Mutating a minibinder against a Nocardia DUF4254 protein

Target, a DUF4254 domain-containing protein from Nocardia: MVPLGRTRRKLHRPRHRTRPPLDLPPGPVTMTKHLPTAAQLLSACRGFPDTDGVLVDAAVDLGELHSDRLANPAEDERIDWRRAQLVLEIDRFVLLAVPVPFPNARIHTETVGRVIDRLAELTAQTYAALTAPSDTVYIEVCAQLDELASAYQDLIDDLVAGARRLPDHGL

Starting binder, 66 residues: MVEDIEELIEEGLEYAKENKSSDEAKEFVENFEAQFDYYKENGLMTSESLYRFLRHLKRALRVLAR

The two are predicted to dock like this:
């Protein structure tokens, strides 16, 4: 029946000041809205999306906006306003798509929308650098792009696992 | 204090179920509620985690209101 030792509130409460155990299984939450991989976003930023989705569609638009910005500097204000709207749209989607972070989750300094905007910017810069007389700029920008793409992939993996927190301004 | 925060979370979830009928809202509520129940059932709920659940819910409801 119920033994004296059924004081589950006290005896079975886990310690809460440390990270969750590494082998704790994911919760029962099914992530039905998948965040795109770095590879999918890079394809979108280049103008060749290979999947559907809110973030992929925004990345396509951001890639076009950054290409236009480089070609038409006089249009910077209009382009920057549209980029800000896309960043906000991405961040709304992400807020609804990710689980609540664990209490010990690490803080990330930028929102997902800002990261995707930077991926699109660097992608446009790689194309522009191909017209330069030296490949020094192209090599450097490609390295920066690869590094950011890897950082994006780590960020979304952590967000889906609840191991990272995003800044909450703008929402 | 803890019980008050939990009540606010449950009130917010009920509000969303009654007033937000979009597929987006239903999916959010299902996932949020499953995570909240998971924390309770596995002894992961602390005052800090309760506050994080409440803050996340309030922000999400604001997004869903648009």
């Amino acid at each position: 029946m119920v033994p004296l030792g059924r004081t589950r509130r006290k005896l079975h409460r886990p310690r809460h000041r440390t990270r969750p155990p590494l082998d704790l299984p994911p919760g029962p939450v099914t992530m039905t809205k998948h965040l795109p991989t770095a590879a999918q976003l890079l394809s979108a930023c280049r103008g060749f999306p290979d999947t559907d989705g809110v973030l992929v569609d925004a990345a396509v638009d951001l890639g076009e906006l950054h290409s236009d910005r480089l070609a038409n500097p006089a249009e910077d204000e209009r382009i920057d306003w549209r980029r800000a709207q896309l960043v906000l749209e991405i961040d709304r989607f992400v807020l609804l798509a990710v689980p609540v972070p664990f209490p010990n989750a690490r803080i990330h300094t930028e929102t997902v929308g800002r990261v995707i905007d930077r991926l699109a910017e660097l992608t446009a810069q790689t194309y522009a650098a191909l017209t330069a007389p030296s490949d020094t700029v192209y090599i450097e920008v490609c390295a920066q792009l690869d590094e950011l793409a890897s950082a994006y992939q780590d960020l979304i993996d952590d967000l889906v696992a609840g191991a990272r927190r995003l800044p909450d301004h703008g929402l | 204090m803890v019980e008050d925060i939990e009540e606010l979370i449950e009130e917010g979830l009920e509000y969303a179920k009654e007033n937000k009928s979009s597929d987006e809202a239903k999916e959010f509520v299902e996932n949020f509620e499953a995570q909240f129940d998971y924390y309770k059932e596995n002894g992961l709920m602390t005052s800090e985690s309760l506050y994080r659940f409440l803050r996340h819910l309030k922000r999400a409801l604001r997004v869903l209101a648009r």

The binder's second and third helices face a largely nonpolar site, with target Leu95 and Leu96 on a helix and Val100 in a proline-rich loop. Target Arg92, Arg165 and Asp168 add charges nearby. All structures and binding outcomes here are computed, not measured. Each trial mutates the baseline, the best binder so far.

Trial 1. Arg62→Gly, in the third helix, gives predicted binding equivalent to the baseline's. Arginine rests against target Leu171, whereas glycine makes no steady contact and the pose shifts. That contact appears dispensable, and the baseline stays.

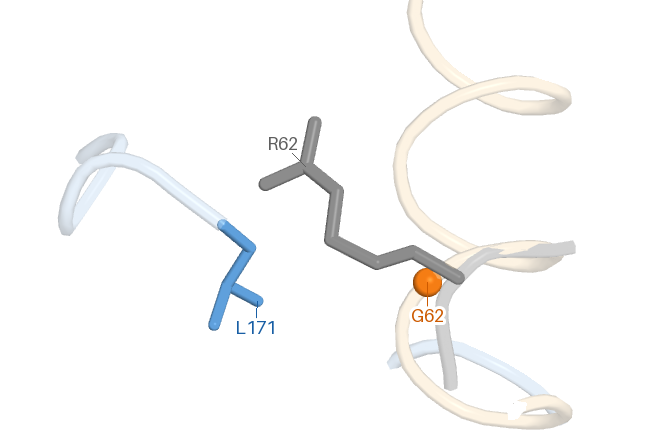
Arg62→Gly near target Leu171, with the old side chain gray, the new one orange and target residues blue. Dashes in these pictures mark polar contacts in a single prediction; the text follows the consensus of the predictions, so the two can differ.

Trial 2. Were the binder to take on Tyr38→Leu in its second helix, no real change in binding would be expected. Tyrosine lies against target Gly27 and Pro28, while leucine meets Pro25, as binder Tyr39 now does too. One loop contact may simply replace another. Tyr38 stays.

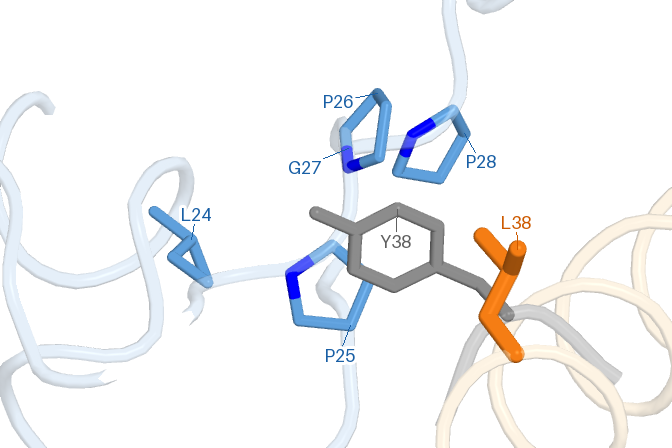
Tyr38→Leu beside target residues Leu24 to Pro28.

Trial 3. Predicted binding strength for Arg52→Thr, in the third helix, is higher than for the baseline. Arginine sits against target Arg165, positive beside positive. The short, neutral threonine instead nestles against target Val100 and Pro101, plausibly replacing repulsion with useful packing. Binder Glu24 also switches its salt bridge from target Lys33 to Arg92, and binder Arg55 loses its bridge to Asp168. This becomes the baseline.

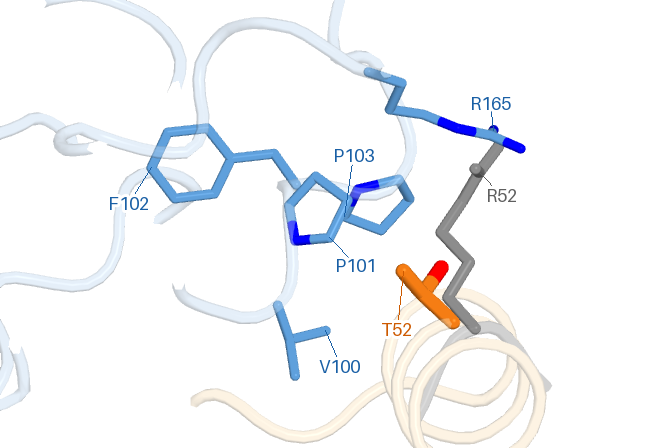
Arg52→Thr with target Val100, Pro101 and Arg165.

Trial 4. The variant with Arg55→Met and Ala60→Glu, both in the third helix, is predicted to bind far less tightly. In the baseline, Arg55 is near target Arg165 and Ala60 grazes target Leu95 and Leu96. The variant has no reliable pose, so its contacts cannot be read. A charge beside those leucines could be costly, but neither mutation is isolated. Both are dropped.

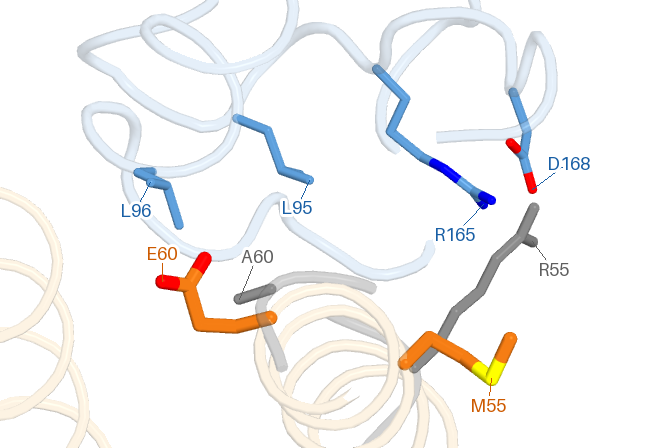
Arg55→Met and Ala60→Glu, laid onto the baseline pose, near target Leu95, Leu96, Arg165 and Asp168.

Trial 5. Glu48→Leu, in the third helix, produces about equivalent binding in the model. Both side chains touch target Pro103, though the pose moves. This contact seems not to need a charge, nor to profit from a greasier residue. The baseline is unchanged.

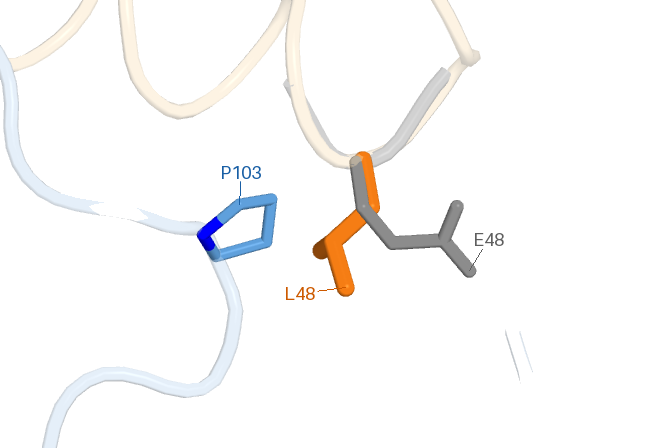
Glu48→Leu at target Pro103, with the old binder laid onto the new pose.

Trial 6. With Phe28→Tyr in the second helix and His56→Asn in the third, the predicted result is a large loss of binding. Tyrosine keeps phenylalanine's contact with target Leu96. Asparagine still touches target Val100 but lacks histidine's hydrogen bond to the Leu95 backbone. That lost bond may matter, as may the new hydroxyl near a leucine. Neither mutation is kept.

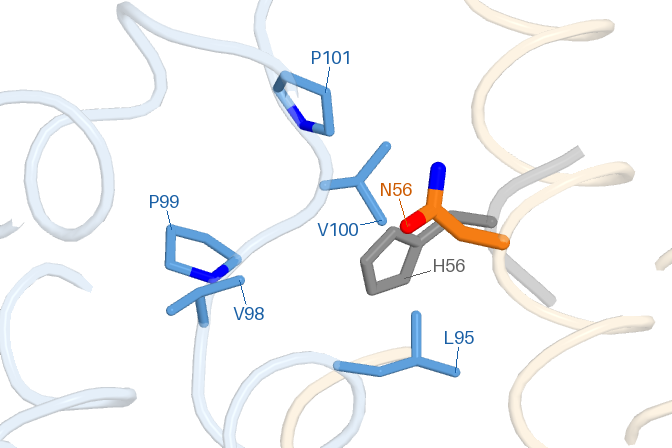
His56→Asn with target Leu95 and Val98 to Pro101.

Trial 7. Computed binding for Arg59→Gly with Val63→Thr, both in the third helix, is far weaker than the baseline's. Arg59 lies along target Leu95 and Asp168, while glycine hardly reaches Leu95. Threonine keeps valine's contacts with target Arg92 and Leu96 but loses Leu95, Leu171 and a backbone hydrogen bond to Arg92. The pose shifts. Together the mutations probably uncover too much nonpolar surface, and glycine may also loosen the helix. Both are discarded.

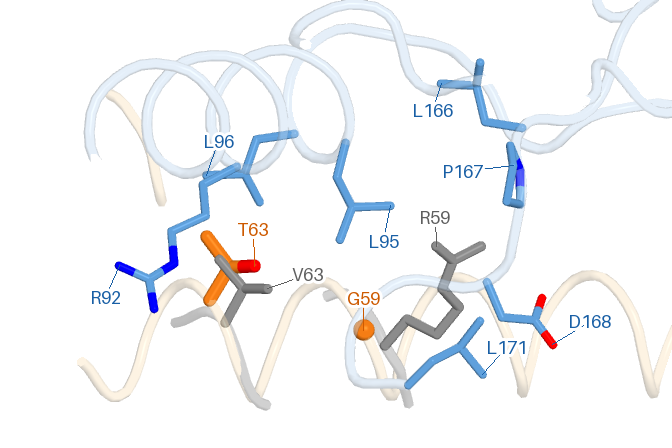
Arg59→Gly and Val63→Thr among target Arg92, Leu95, Leu96, Asp168 and Leu171.

Trial 8. The variant with Glu24→Asp, in the second helix, and Thr52→Arg is expected to bind less tightly. The shorter acid leaves target Arg92 and Leu96 for a salt bridge with Lys33. Arginine gives up target Val100 and Pro101 and again sits near Arg165, in a shifted pose. This fits trial 3, although Asp24 may share the cost. The baseline holds.

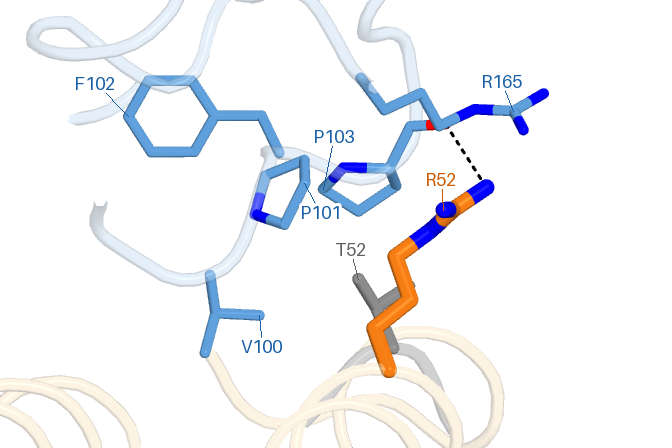
Thr52→Arg with target Val100, Pro101 and Arg165.

Trial 9. Phe28→Trp with His56→Leu produces much looser predicted binding. Tryptophan still meets target Leu96 and leucine still meets Val100, but leucine's side chain cannot hydrogen-bond to the Leu95 backbone. The pose shifts and binder Thr52 leaves Val100. Both histidine replacements lose the same bond, yet both come with a change at Phe28, so the cause stays open. Neither mutation carries forward.

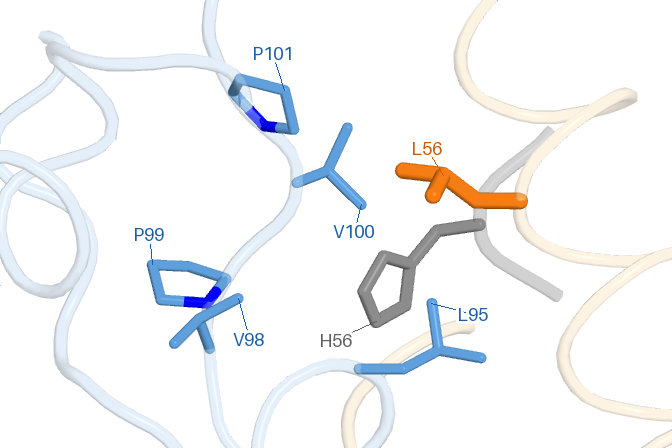
His56→Leu with target Leu95 and Val98 to Pro101.

Trial 10. Were the binder to take on Phe32→Val and Ala34→Lys in its second helix, a loss of binding would be expected. Phenylalanine reaches target Val100, but valine has no steady contact, and binder Thr52 loses Val100 too. Lysine, like alanine, only brushes target Pro28. Thinner packing around Val100 is the likelier explanation, though it is not isolated. Both are dropped.

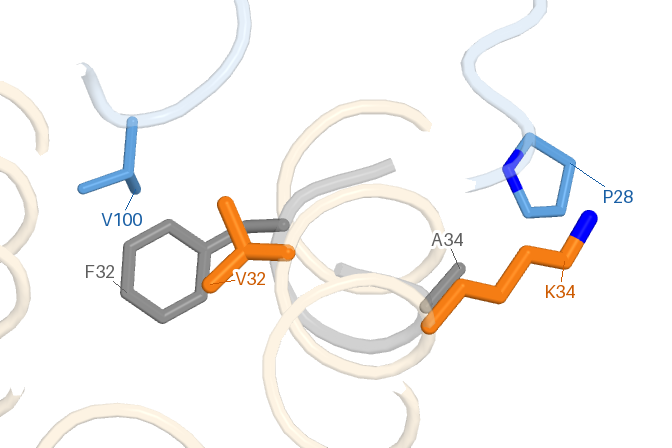
Phe32→Val and Ala34→Lys near target Val100 and Pro28.

Trial 11. Predicted binding strength for Gln35→Phe, in the second helix, is far below the baseline's. Glutamine touches target Val100 and hydrogen-bonds to its backbone. The ring cannot make that bond and lies against target Pro28 and Pro99 instead. New contacts elsewhere, including binder Tyr39 on target Phe102, apparently do not compensate. Gln35 stays.

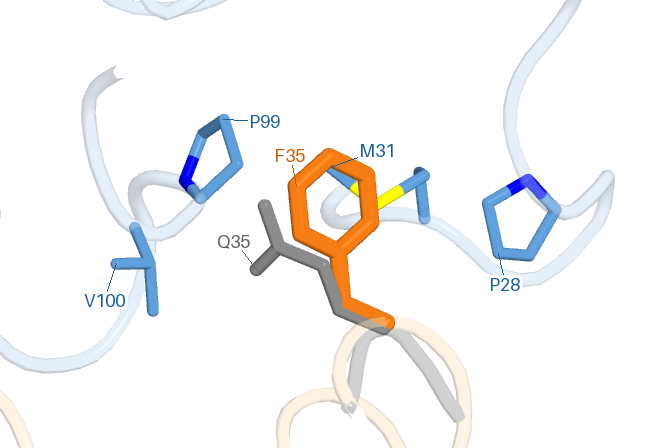
Gln35→Phe near target Pro28, Pro99 and Val100, with the old binder laid onto the new pose.

Trial 12. The Glu24→Asp and Glu48→Phe variant should, by prediction, bind less tightly than the baseline. Aspartate loses the salt bridge to target Arg92 and the contact with Leu96, finding no steady partner. Phenylalanine keeps the contact with target Pro103. As in trial 8, the shorter acid may lack reach, but again it is not tested alone. Neither mutation is kept.

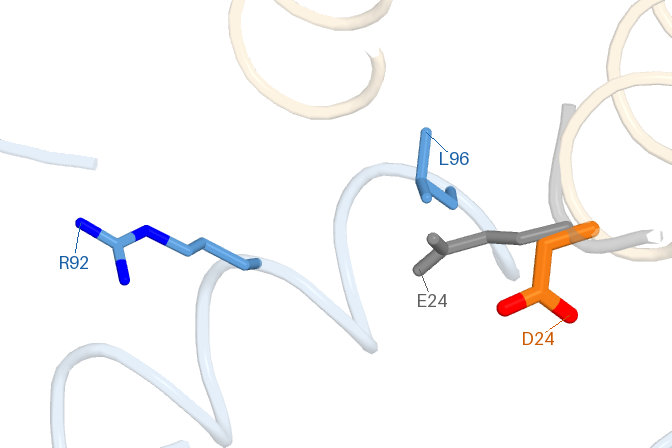
Glu24→Asp near target Arg92 and Leu96.

Trial 13. Glu48→Asp with Leu64→Met, both in the third helix, produces tighter predicted binding. The new residues keep their predecessors' partners, target Pro103 and Leu96 respectively. Elsewhere, binder His56 now hydrogen-bonds to the target backbone at Val98, and binder Arg59 does so at Pro167. Binder Glu24 trades target Arg92 and Leu96 for Phe93, so its salt bridge seems inessential. The pair becomes the baseline.

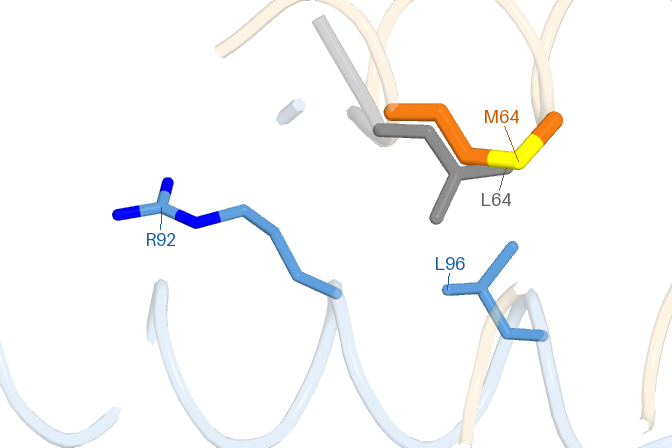
Leu64→Met beside target Arg92 and Leu96.

Trial 14. Reverting with Met64→Leu, while keeping Asp48, results in a predicted loss of binding. Leucine still touches target Leu96, but binder His56 returns from the target's Val98 backbone to Leu95, and binder Arg59 loses its bond to Pro167. This isolates a contribution from methionine, whose flexible, unbranched chain may let the helix settle better. Met64 stays.

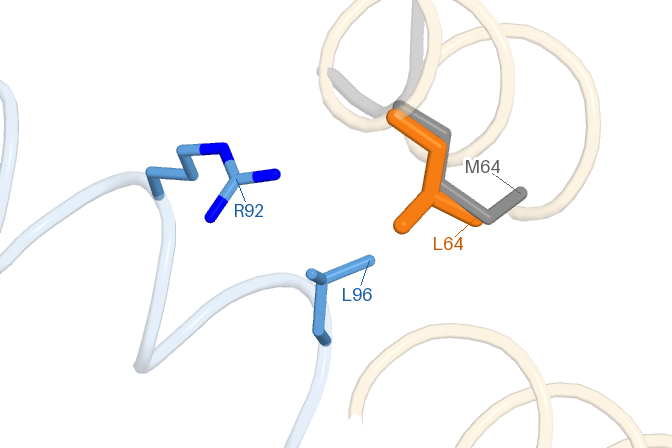
Met64→Leu beside target Arg92 and Leu96.

Trial 15. Modelled binding for Ser49→Val, in the third helix, is about level with the baseline. Serine only skims target Pro103, and valine packs against it. As in trial 5, more nonpolar surface here seems to add little. Ser49 remains.

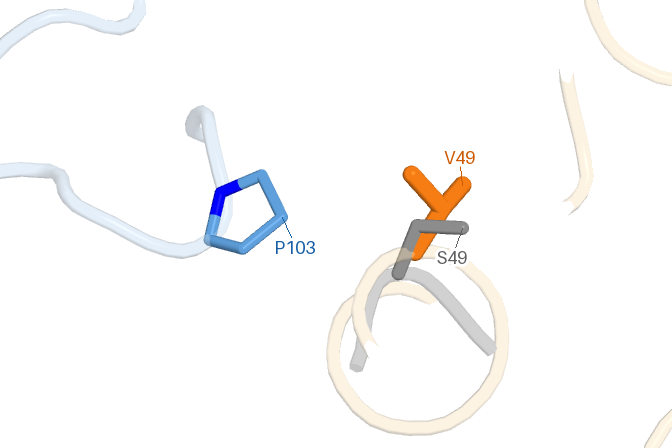
Ser49→Val at target Pro103.

Trial 16. The Tyr38→Glu and Arg59→Lys variant is expected to bind about as well as the baseline. Glutamate leaves target Gly27 and Pro28 and scarcely meets Arg15 and Pro26. In a shifted pose, lysine loses arginine's bond to the target Pro167 backbone but keeps the Leu95 contact and the Asp168 salt bridge. A long, positive side chain may therefore suffice. The baseline stays.

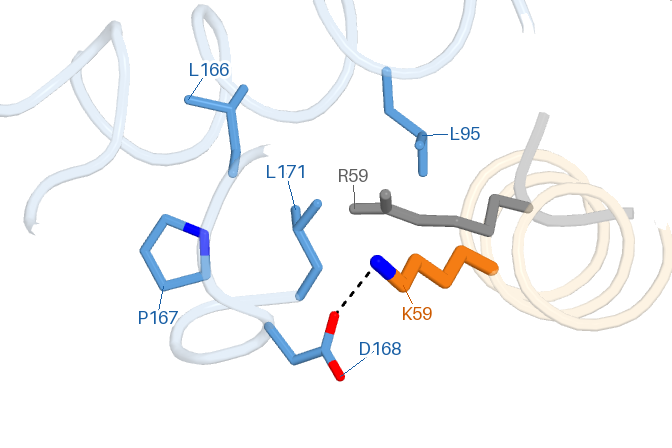
Arg59→Lys with target Leu95, Pro167 and Asp168.

Trial 17. Gln35→Asn produces much looser binding in the model. The amide remains, but on a chain one carbon shorter it loses the hydrogen bond to the target Val100 backbone and only grazes Gly27, Val29 and Val100. The pose shifts, and binder His56 loses its bond to target Val98. With trial 11, this suggests that the position needs both an amide and reach. Gln35 is retained.

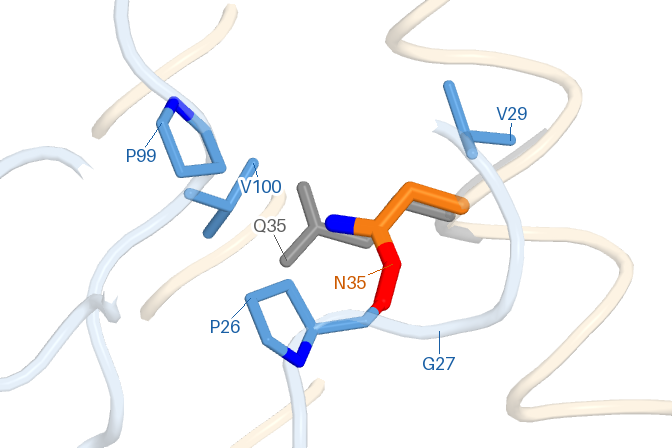
Gln35→Asn near target Gly27, Val29 and Val100.

Trial 18. Were the binder to take on Ala34→Val and Ala60→Pro, a large loss of binding would be expected. Valine, like alanine, has only slight contact with target Pro28. Proline presses on target Leu95 and Leu96, which alanine merely skims, while the pose shifts and binder Val63 and Met64 lose Leu96. Proline may distort the third helix, though it is not tested alone. Both are dropped.

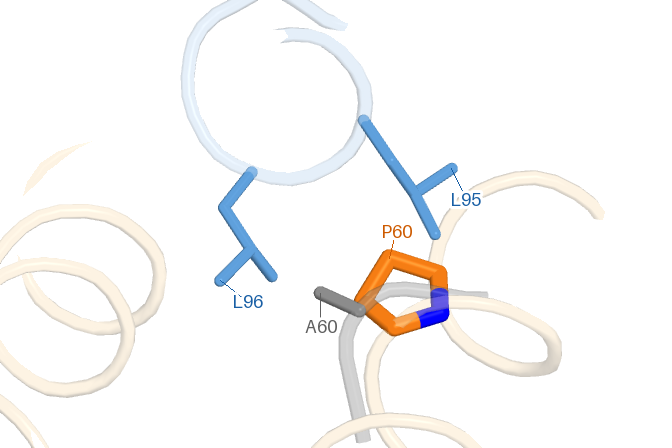
Ala60→Pro against target Leu95 and Leu96.

The best design comes from trial 13 and carries Glu48→Asp, Arg52→Thr and Leu64→Met. It has a confidently modelled interface and is predicted to bind far better than the start.

Final binder: MVEDIEELIEEGLEYAKENKSSDEAKEFVENFEAQFDYYKENGLMTSDSLYTFLRHLKRALRVMAR

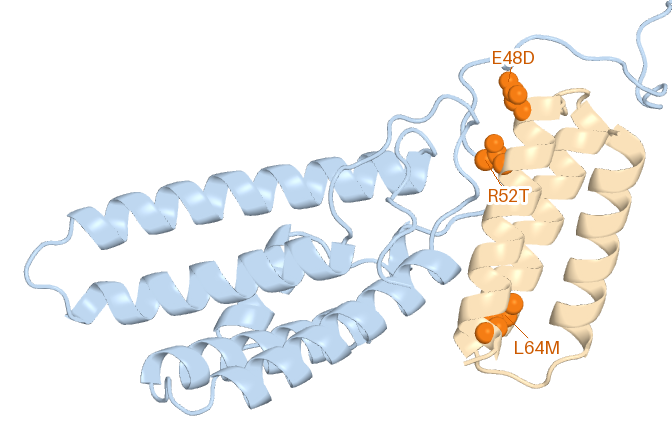
The final complex, with the target pale blue, the binder pale orange and side chains that differ from the start as orange spheres.

The predictions favor a binder that covers target Val100, Leu95 and Leu96 while hydrogen-bonding to the neighboring backbone. Single mutations give the firmest guidance: glutamine at binder position 35 to reach the Val100 backbone, threonine rather than arginine at 52 to pack against Val100 and Pro101, and methionine rather than leucine at 64 against Leu96. Paired mutations suggest, less firmly, keeping the binder's Phe28 against Leu96, Phe32 against Val100, His56 for its backbone bond, nonpolar Val63, small Ala60, the length of Glu24, and arginine or lysine at 59 between Leu95 and Asp168. Binder positions 38, 48, 49 and 62 look more tolerant.

The predictions disfavor arginine at 52 beside target Arg165, a shorter amide or an aromatic ring at 35, and probably charge or proline at 60. Extra packing on target Pro103 brings no clear predicted gain.